# Exploring a nanobody's interface with an ABM domain protein

The target is an ABM domain-containing protein from Pseudomonadota, and the sequence used here may cover just one domain.

Target sequence: MTAPITVIAQIKLAKGKTEKDLLTASDAFEVGFASKQPGILRRELVRKPDGTYLDVVKFRSANDMDVVIEKEKTSEICHAFFSVMDMTDEEFEVCQSLKTYE

Starting nanobody: QWQLVESGGGLVQAGGSLRLSCTASGFTVSLNIIGWYRQTAGNEREWVAFIFIGGTTHYADSVKGRFTISRDNAKNTVYLQMNSLKPEDTAVYYCATLKGLPWASLGDMSYWGQGTPVTVSS

Modelled complex:
């Protein structure tokens, strides 16, 4: 099973954090972790009309998502990224990627 | 509407085996992290096993080596094969979808089944 998936992760800022904090942490996460994962094909961080955020991540496969999740358990870089978020309301949605137009 | 229905519970002697089933309707099990939890009277639900999107499995230490979680995507069903059962395994077993990772967000479930009771006699 090698079909790509798209994960939509909800992000709310941790108390006292700003969008600037989120963007800085996201850059560090991209350089230090996400760009090094062959299973992460694309990330797009967006702001919703209600002021919360989504991180939209395309994975090469569901198995590649599993691999990333395992690496996140012990990654200090990932934990630093998570520290700017309210993790008590962590949610993500997994979708099959049907078509990508670029 | 989303539903999870557990089945397969019952009475079994210590050392015996049972296979629990969790059939989903209204959503796809392979696009969700699915977990089994159990609860004894007067206690909080405790996690037992999870199966992740890509099929990777995780187990609580108390059941590792004895229980196996699996899924059949064609039947939209997740199973828990329980071997070498002990009286301590007596509980109501629930399946659930998770909002996040099991070790981080145990209290945040999207959907729960009704539960299937398991009794292991000595």
């Amino acid at each position: 099973m090698t079909a790509p998936i798209t994960v939509i992760a909800q992000i709310k800022l941790a108390k006292g954090k700003t969008e600037k904090d989120l963007l800085t942490a996201s850059d560090a996460f991209e350089v230090g972790f996400a760009s090094k994962q062959p299973g992460i094909l694309r990330r797009e961080l967006v702001r919703k009309p209600d002021g919360t955020y989504l991180d939209v991540v395309k994975f090469r496969s569901a198995n590649d998502m599993d691999v990333v999740i395992e690496k996140e358990k012990t990654s200090e870089i990932c934990h630093a990224f998570f520290s700017v978020m309210d993790m008590t309301d962590e949610e993500f949605e997994v979708c099959q990627s049907l078509k990508t137009y670029e | 509407q989303w539903q999870l229905v557990e089945s397969g519970g019952g009475l079994v002697q210590a050392g015996g085996s049972l296979r629990l089933s969790c059939t989903a309707s209204g959503f796809t099990v392979s696009l969700n992290i699915i977990g089994w939890y159990r609860q004894t009277a007067g206690n909080e639900r405790e996690w037992v096993a999870f199966i992740f999107i890509g099929g990777t499995t995780h187990y609580a230490d108390s059941v590792k080596g004895r229980f196996t979680i699996s899924r059949d995507n064609a039947k939209n069903t997740v199973y828990l094969q329980m071997n070498s059962l002990k009286p301590e395994d007596t509980a109501v077993y629930y399946c659930a979808t998770l909002k996040g990772l099991p070790w981080a967000s145990l209290g945040d479930m999207s959907y729960w089944g009704q539960g299937t009771p398991v009794t292991v006699s000595s």

The nanobody starts on a site that combines a helical stretch of the target, from Ala62 to Lys73, with strand residues Glu91, Phe92 and Val94. Acidic and hydrophobic side chains lie close together here. Every structure and outcome below is computed, and none is measured.

All mutations are in the binder, and each candidate is compared with its parent, the best design so far. Numbering runs sequentially along each chain rather than following an antibody scheme.

## Candidate 1: Lys99His and Trp103Tyr

In CDR3, Lys99 forms a salt bridge with target Glu91 and a backbone hydrogen bond with target Phe92. Trp103 rests against target Ile69 and Lys73. Does this pair of mutations hurt binding?

Prediction: Yes, severely. The model finds no reliable pose, and the parent stays. Histidine is shorter than lysine and mostly uncharged, so the salt bridge may be lost, though either mutation could be responsible.

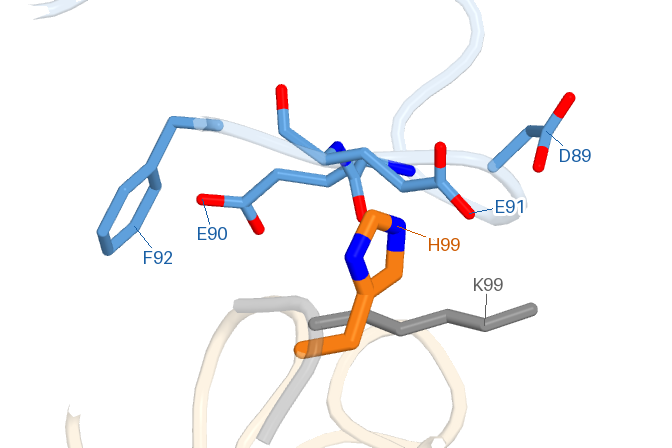
Lys99His laid onto the parent's pose near target Glu91 and Phe92, with the old side chain gray, the new one orange and target residues blue. Only one of the repeated predictions is pictured each time, with dashes for its possible hydrogen bonds; the description keeps to bonds found in a majority of the models.

## Candidate 2: Phe52Leu

Phe52 in CDR2 lies against target Ile69. What verdict would you give a leucine here?

Prediction: Favourable; binding goes up, and this becomes the parent. Leu52 now leans on target Asp66. A smaller, more flexible hydrophobic side chain may fit the helix more comfortably than a rigid ring.

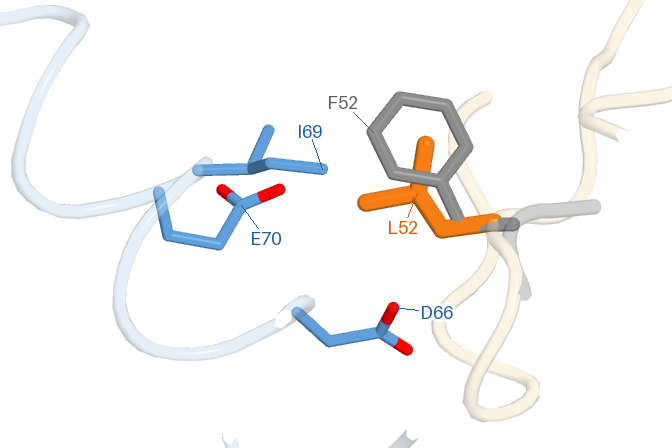
Phe52Leu beside target Asp66, Ile69 and Glu70.

## Candidate 3: Leu31Tyr and Ile33Val

In CDR1, Leu31 touches target Val94 and Ile33 touches target Phe92. Is it worth enlarging one and trimming the other?

Prediction: Probably not; binding is expected to fall. Tyr31 still meets Val94, but Val33 only grazes Phe92, and binder Lys99 loses its backbone bond to that residue. Together, the mutations may loosen the fit along the strand.

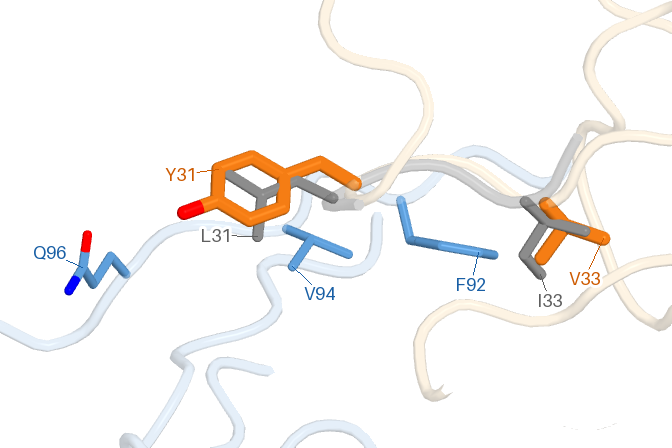
Leu31Tyr and Ile33Val with target Phe92, Val94 and Gln96.

## Candidate 4: Gly54Asp and Gly100Ala

The backbone of Gly54 in CDR2 hydrogen-bonds to target Asp66, while Gly100 in CDR3 brushes target Glu90 and Phe92. Which way does binding move when both gain side chains?

Prediction: Sharply downward, with no dependable pose. Asp54 would put a negative charge beside Asp66, and either loop might need the compactness or backbone freedom of glycine.

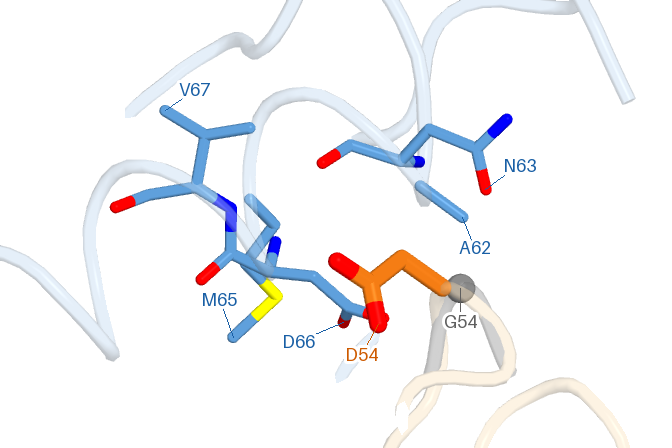
Gly54Asp laid onto the parent's pose near target Ala62, Asn63 and Asp66.

## Candidate 5: Leu31Val and Ile33Pro

Leu31 and Ile33 face the target's strand at Val94 and Phe92. Do valine and proline strengthen binding?

Prediction: No, binding gets much weaker, and the binder cannot be placed with confidence. Valine shortens the reach of position 31, while proline restricts the backbone and removes its amide hydrogen. Either could disturb CDR1.

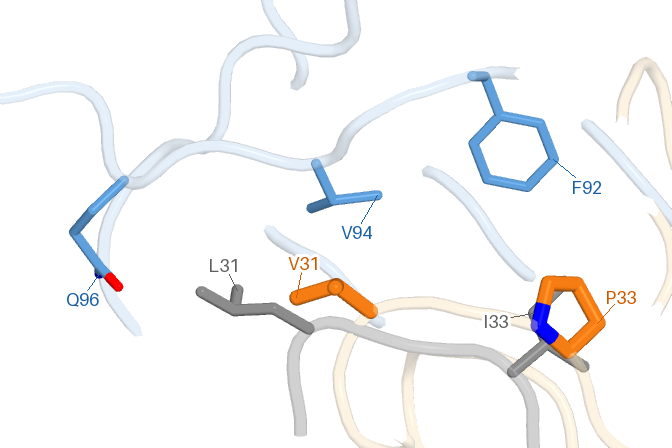
Leu31Val and Ile33Pro with target Phe92, Val94 and Gln96.

## Candidate 6: Thr56Lys and Trp103Val

Thr56 in CDR2 hydrogen-bonds to target Asp66 through both backbone and side chain, and Trp103 covers target Ile69 and Lys73. Does replacing them hurt binding?

Prediction: Yes, a great deal. Lys56 keeps the backbone bond and reaches target Glu70, but the side-chain bond is gone. Val103 scarcely reaches Lys73, and the backbone bond between binder Lys99 and target Phe92 disappears. Placing a positive charge near acidic residues apparently cannot offset these losses.

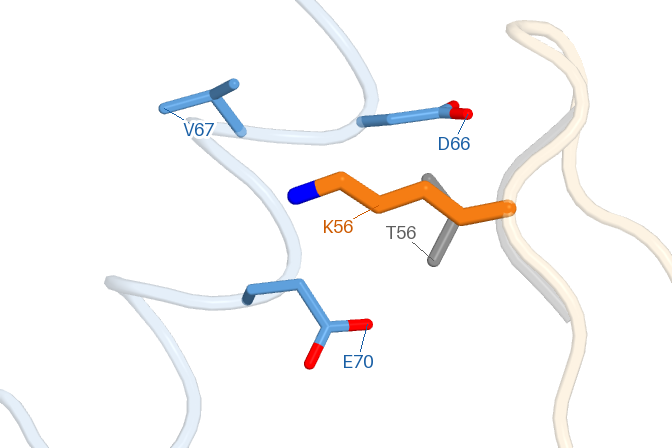
Thr56Lys beside target Asp66, Val67 and Glu70.

## Candidate 7: Ser110Thr

Ser110 in CDR3 makes no lasting contact with the target. Is threonine worth trying?

Prediction: Not for binding; little change is expected, and the parent stays. Thr110 also remains clear of the target, so its extra methyl group probably has nothing to engage.

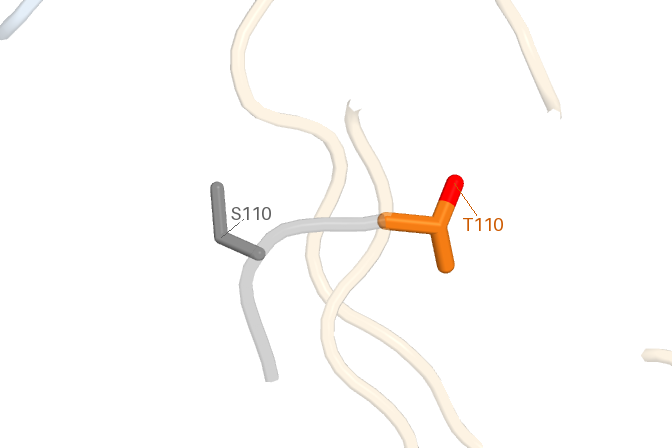
Ser110Thr, with no target residue near enough to draw.

## Candidate 8: Gly55Glu

Gly55 in CDR2 offers a backbone hydrogen bond to target Asp66. Which direction does binding move with glutamate here?

Prediction: Nowhere; it stays about flat, and glycine is retained. The Glu55 backbone bonds to target Asn63 as well as Asp66. Because these bonds use the main chain, the position may tolerate even an acidic side chain.

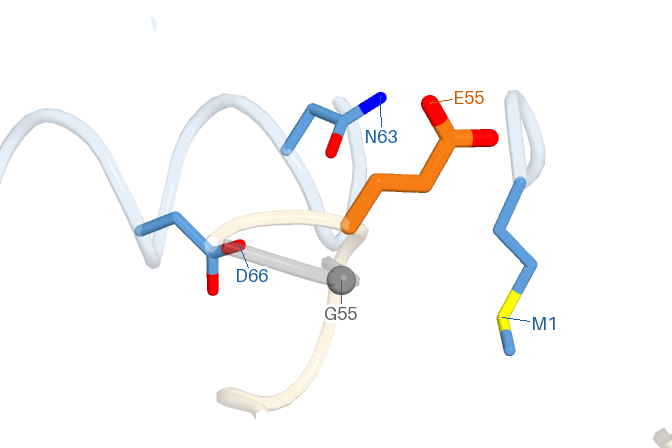
Gly55Glu with target Met1, Asn63 and Asp66.

## Candidate 9: Trp103Phe

Trp103 sets its large ring system against target Ile69 and Lys73. Does a smaller aromatic residue strengthen binding?

Prediction: No, binding stays about the same, so tryptophan remains. Phe103 keeps the Lys73 contact, while binder Leu52 picks up Ile69 and the backbone of binder Leu101 bonds to target Glu90. These adjustments may compensate for the smaller ring.

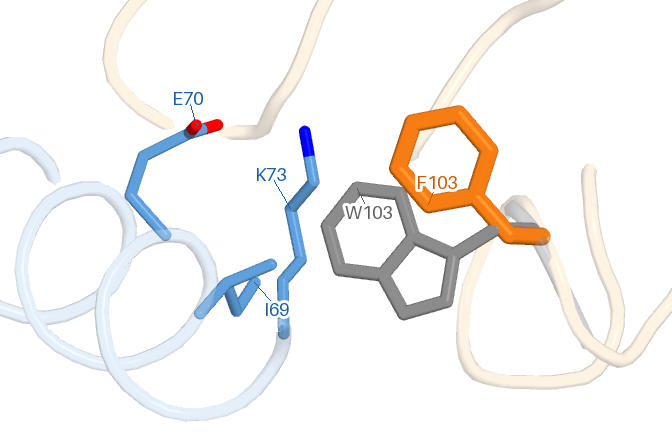
Trp103Phe beside target Ile69, Glu70 and Lys73.

## Candidate 10: Asn32Lys and Ala104Phe

Asn32 in CDR1 has no persistent target contact, and Ala104 in CDR3 only skims target Glu90. What is your verdict on this pair?

Prediction: Favourable; binding rises, and both mutations join the parent. Phe104 settles against target His79 and Phe82, while Lys32 stays out of contact. Binder Leu52 and His58 gain packing against target Ile69 and Glu70, respectively, and binder Trp103 bonds to the Ile69 backbone. The added aromatic surface is a plausible cause, although neither mutation is tested alone.

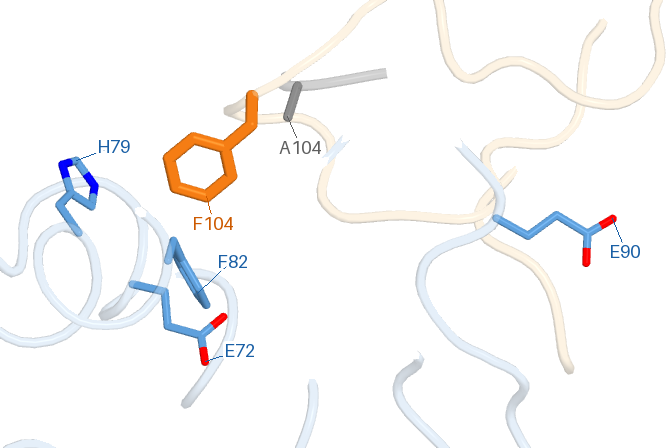
Ala104Phe with target Glu72, His79, Phe82 and Glu90.

## Candidate 11: Gly54Lys and Asp108Arg

Gly54 bonds through its backbone to target Asp66, and Asp108 in CDR3 lightly touches target Thr88. Are positive charges worth adding near this acidic site?

Prediction: Probably not; binding is expected to fall steeply, and no trustworthy pose emerges. Candidates with either charge at position 54 fare poorly, which hints at a need for glycine, but each carries another mutation that could be to blame.

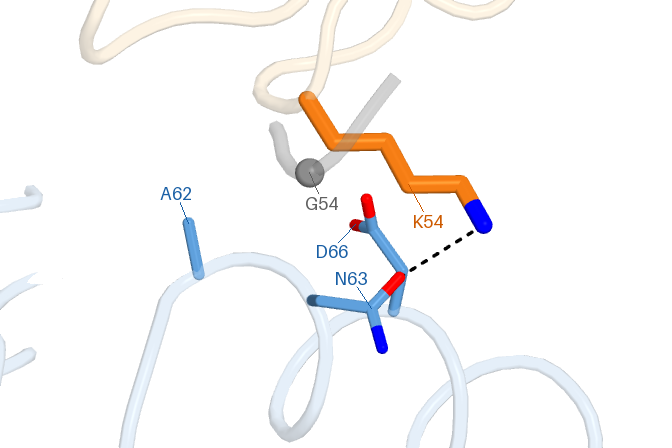
Gly54Lys near target Ala62, Asn63 and Asp66.

## Candidate 12: Leu52Lys and Thr56Asp

Leu52 nestles against target Asp66 and Ile69, and Thr56 hydrogen-bonds to that same aspartate. Where does binding go when both become charged?

Prediction: Far downward, leaving the pose uncertain. Lysine may be costly to bury beside Ile69, and Asp56 would replace a hydrogen-bond donor with a charge that repels Asp66.

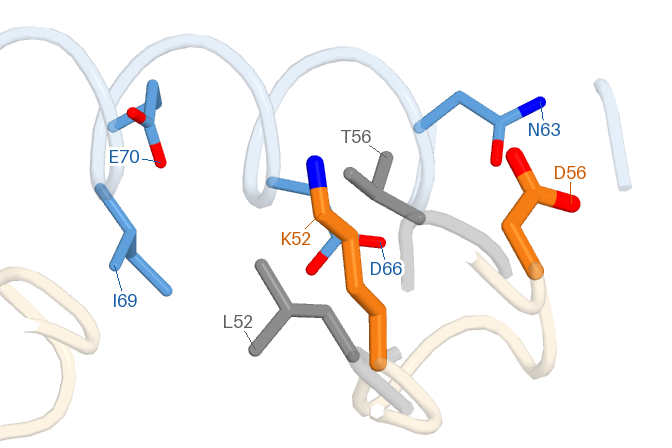
Leu52Lys and Thr56Asp with target Asn63, Asp66, Ile69 and Glu70.

## Candidate 13: Ile34Val and Asp108Asn

Ile34 in CDR1 has no regular partner on the target, and Asp108 just reaches target Thr88. Do these conservative mutations strengthen binding?

Prediction: Yes, binding strengthens, and both are carried forward. Asn108 hydrogen-bonds to the backbone of target Glu90, and binder Leu101 gains packing against that glutamate. A neutral amide can donate a hydrogen bond and probably suits this acidic loop better than aspartate. Val34 stays off the interface but could contribute indirectly.

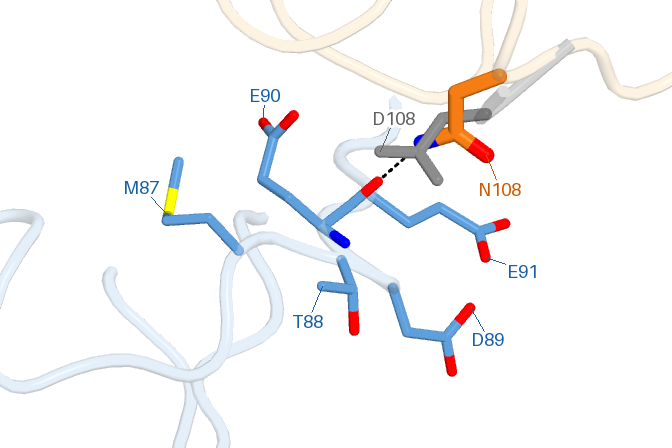
Asp108Asn beside target residues Met87 through Glu91.

## Candidate 14: Leu101Gly

Leu101 in CDR3 contacts target Ile69, Phe82, Glu90 and Phe92, and its backbone bonds to Glu90. Does removing its side chain hurt binding?

Prediction: No, binding is essentially unchanged, and the parent keeps leucine. Gly101 preserves the backbone bond, and binder Pro102 now meets Ile69. That neighbour may partly cover for the missing side chain.

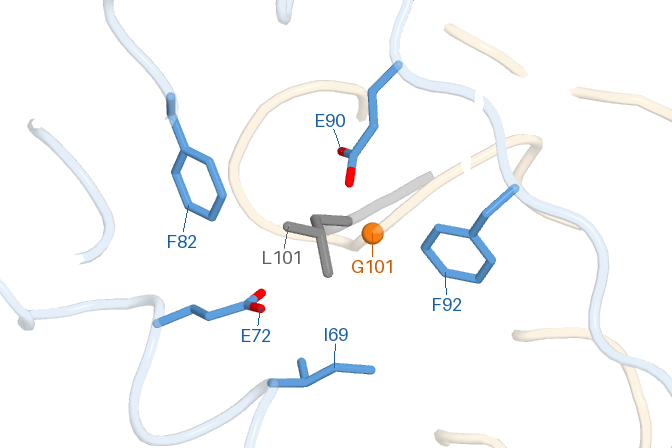
Leu101Gly among target Ile69, Phe82, Glu90 and Phe92.

## Candidate 15: Asn108Gly

Asn108 hydrogen-bonds to the main chain of target Glu90. How would you judge glycine in its place?

Prediction: Unfavourable; binding goes down. Gly108 has no stable contact with the target. Since this mutation comes alone, it supports the idea that the asparagine's hydrogen bond is useful.

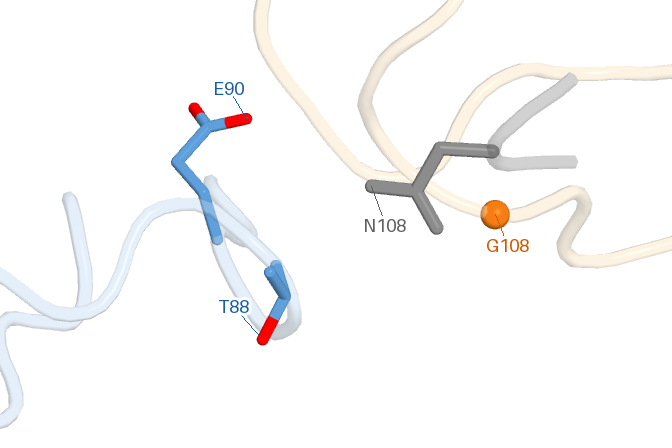
Asn108Gly near target Thr88 and Glu90.

## Candidate 16: Leu31Ile and Ile53Asn

Leu31 rests on target Val94 and Gln96. Ile53 in CDR2 fits against target Ala62, Met65 and Val94, with a backbone bond to target Asp66. Is this pair worth making?

Prediction: Probably not; a large loss is expected. Both new residues make only glancing contacts, and binder Leu101 loses its packing with target Glu90, although binder Ile33 gains contact with target Phe92. Polar asparagine seems ill suited to the hydrophobic patch, but Ile31 may share the blame.

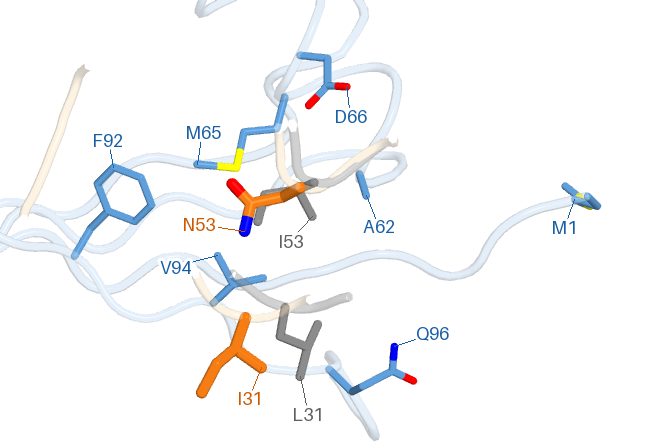
Ile53Asn and Leu31Ile with target Ala62, Met65, Asp66, Val94 and Gln96.

## Candidate 17: Leu52Asn and His58Arg

Leu52 touches target Asp66 and Ile69, while His58, also in CDR2, hydrogen-bonds to target Glu70. Which direction does binding take with these mutations?

Prediction: Steeply downward, without a convincing pose. Arginine could in principle pair with Glu70 but may be too long here, and asparagine gives up hydrophobic surface at position 52. Their effects cannot be separated.

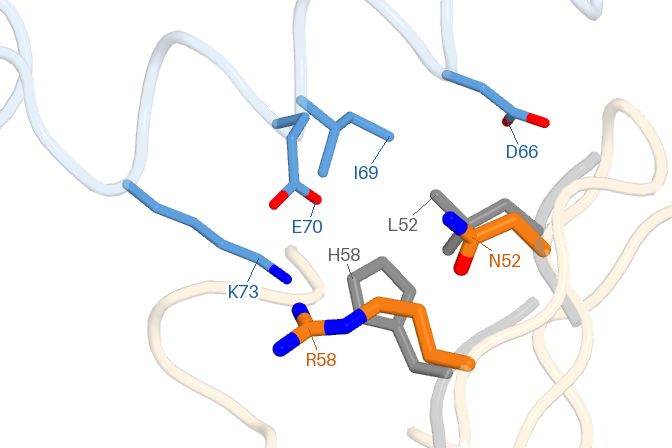
Leu52Asn and His58Arg with target Asp66, Ile69, Glu70 and Lys73.

## Candidate 18: Leu52Phe

Leu52 sits against target Asp66 and Ile69 in a parent that has since changed in CDR1 and CDR3. Does restoring phenylalanine strengthen binding?

Prediction: No, binding gets weaker. Phe52 touches the same residues, so the contacts alone do not explain the loss. The result agrees with candidate 2 and suggests that leucine's shape fits better.

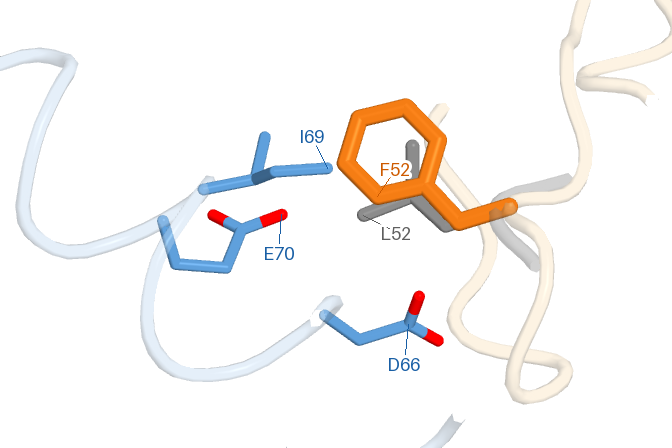
Leu52Phe beside target Asp66, Ile69 and Glu70.

## Candidate 19: Leu31Ile

Leu31 spans target Val94 and Gln96. Does swapping it for its isomer, with no other change, hurt binding?

Prediction: Yes, greatly. Ile31 keeps Val94 but loses Gln96, and binder Leu101 no longer packs against target Glu90. Branching closer to the backbone may shift how the binder sits, though the contact changes look modest for so large a drop. The loss in candidate 16 therefore cannot be assigned to Ile53Asn alone.

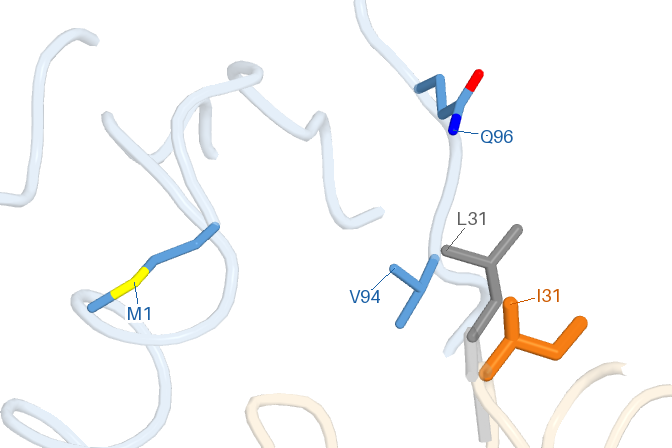
Leu31Ile with target Met1, Val94 and Gln96.

## The resulting design

The best design is candidate 13, which carries Asn32Lys, Ile34Val, Phe52Leu, Ala104Phe and Asp108Asn. It is predicted to bind far better than the starting nanobody, and its interface is modelled with confidence.

Final sequence: QWQLVESGGGLVQAGGSLRLSCTASGFTVSLKIVGWYRQTAGNEREWVAFILIGGTTHYADSVKGRFTISRDNAKNTVYLQMNSLKPEDTAVYYCATLKGLPWFSLGNMSYWGQGTPVTVSS

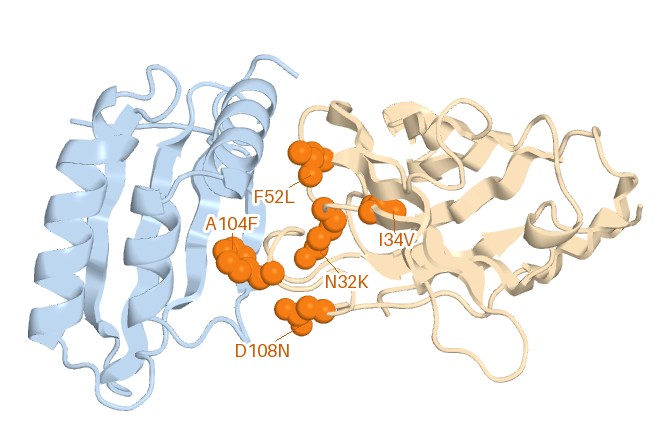
The whole final complex, with the target pale blue, the binder pale orange and side chains that differ from the start as orange spheres.

## What this target wants from a binder

Around target Asp66, the predictions favour a CDR2 that offers backbone hydrogen bonds from positions 53 through 56, supported by the Thr56 hydroxyl. Leucine is preferred to phenylalanine at binder position 52. Hydrophobic Ile53 covers target Ala62, Met65 and Val94, and His58 supplies a hydrogen bond to target Glu70.

Along the target's strand and adjoining loop, they favour leucine at binder position 31 and a neutral amide at 108 that can bond to the backbone of target Glu90. Binder Lys99 adds backbone pairing with target Phe92. The favoured CDR3 also has aromatic residues at 103, where tryptophan or phenylalanine meets target Lys73, and at 104, where phenylalanine reaches target His79, Phe82 and Met87. Binder positions 55, 101 and 110 each tolerate the one replacement tried.

The clearest changes to avoid are Leu31Ile, Leu52Phe and Asn108Gly, each predicted to weaken binding on its own. Paired mutations argue more tentatively against polar or charged residues at 52, asparagine at 53, charges at 54 or 56, proline at 33, histidine at 99 and valine at 103. Although the site is acidic, the predictions favour close fit and well-placed hydrogen bonds over simply adding positive charge.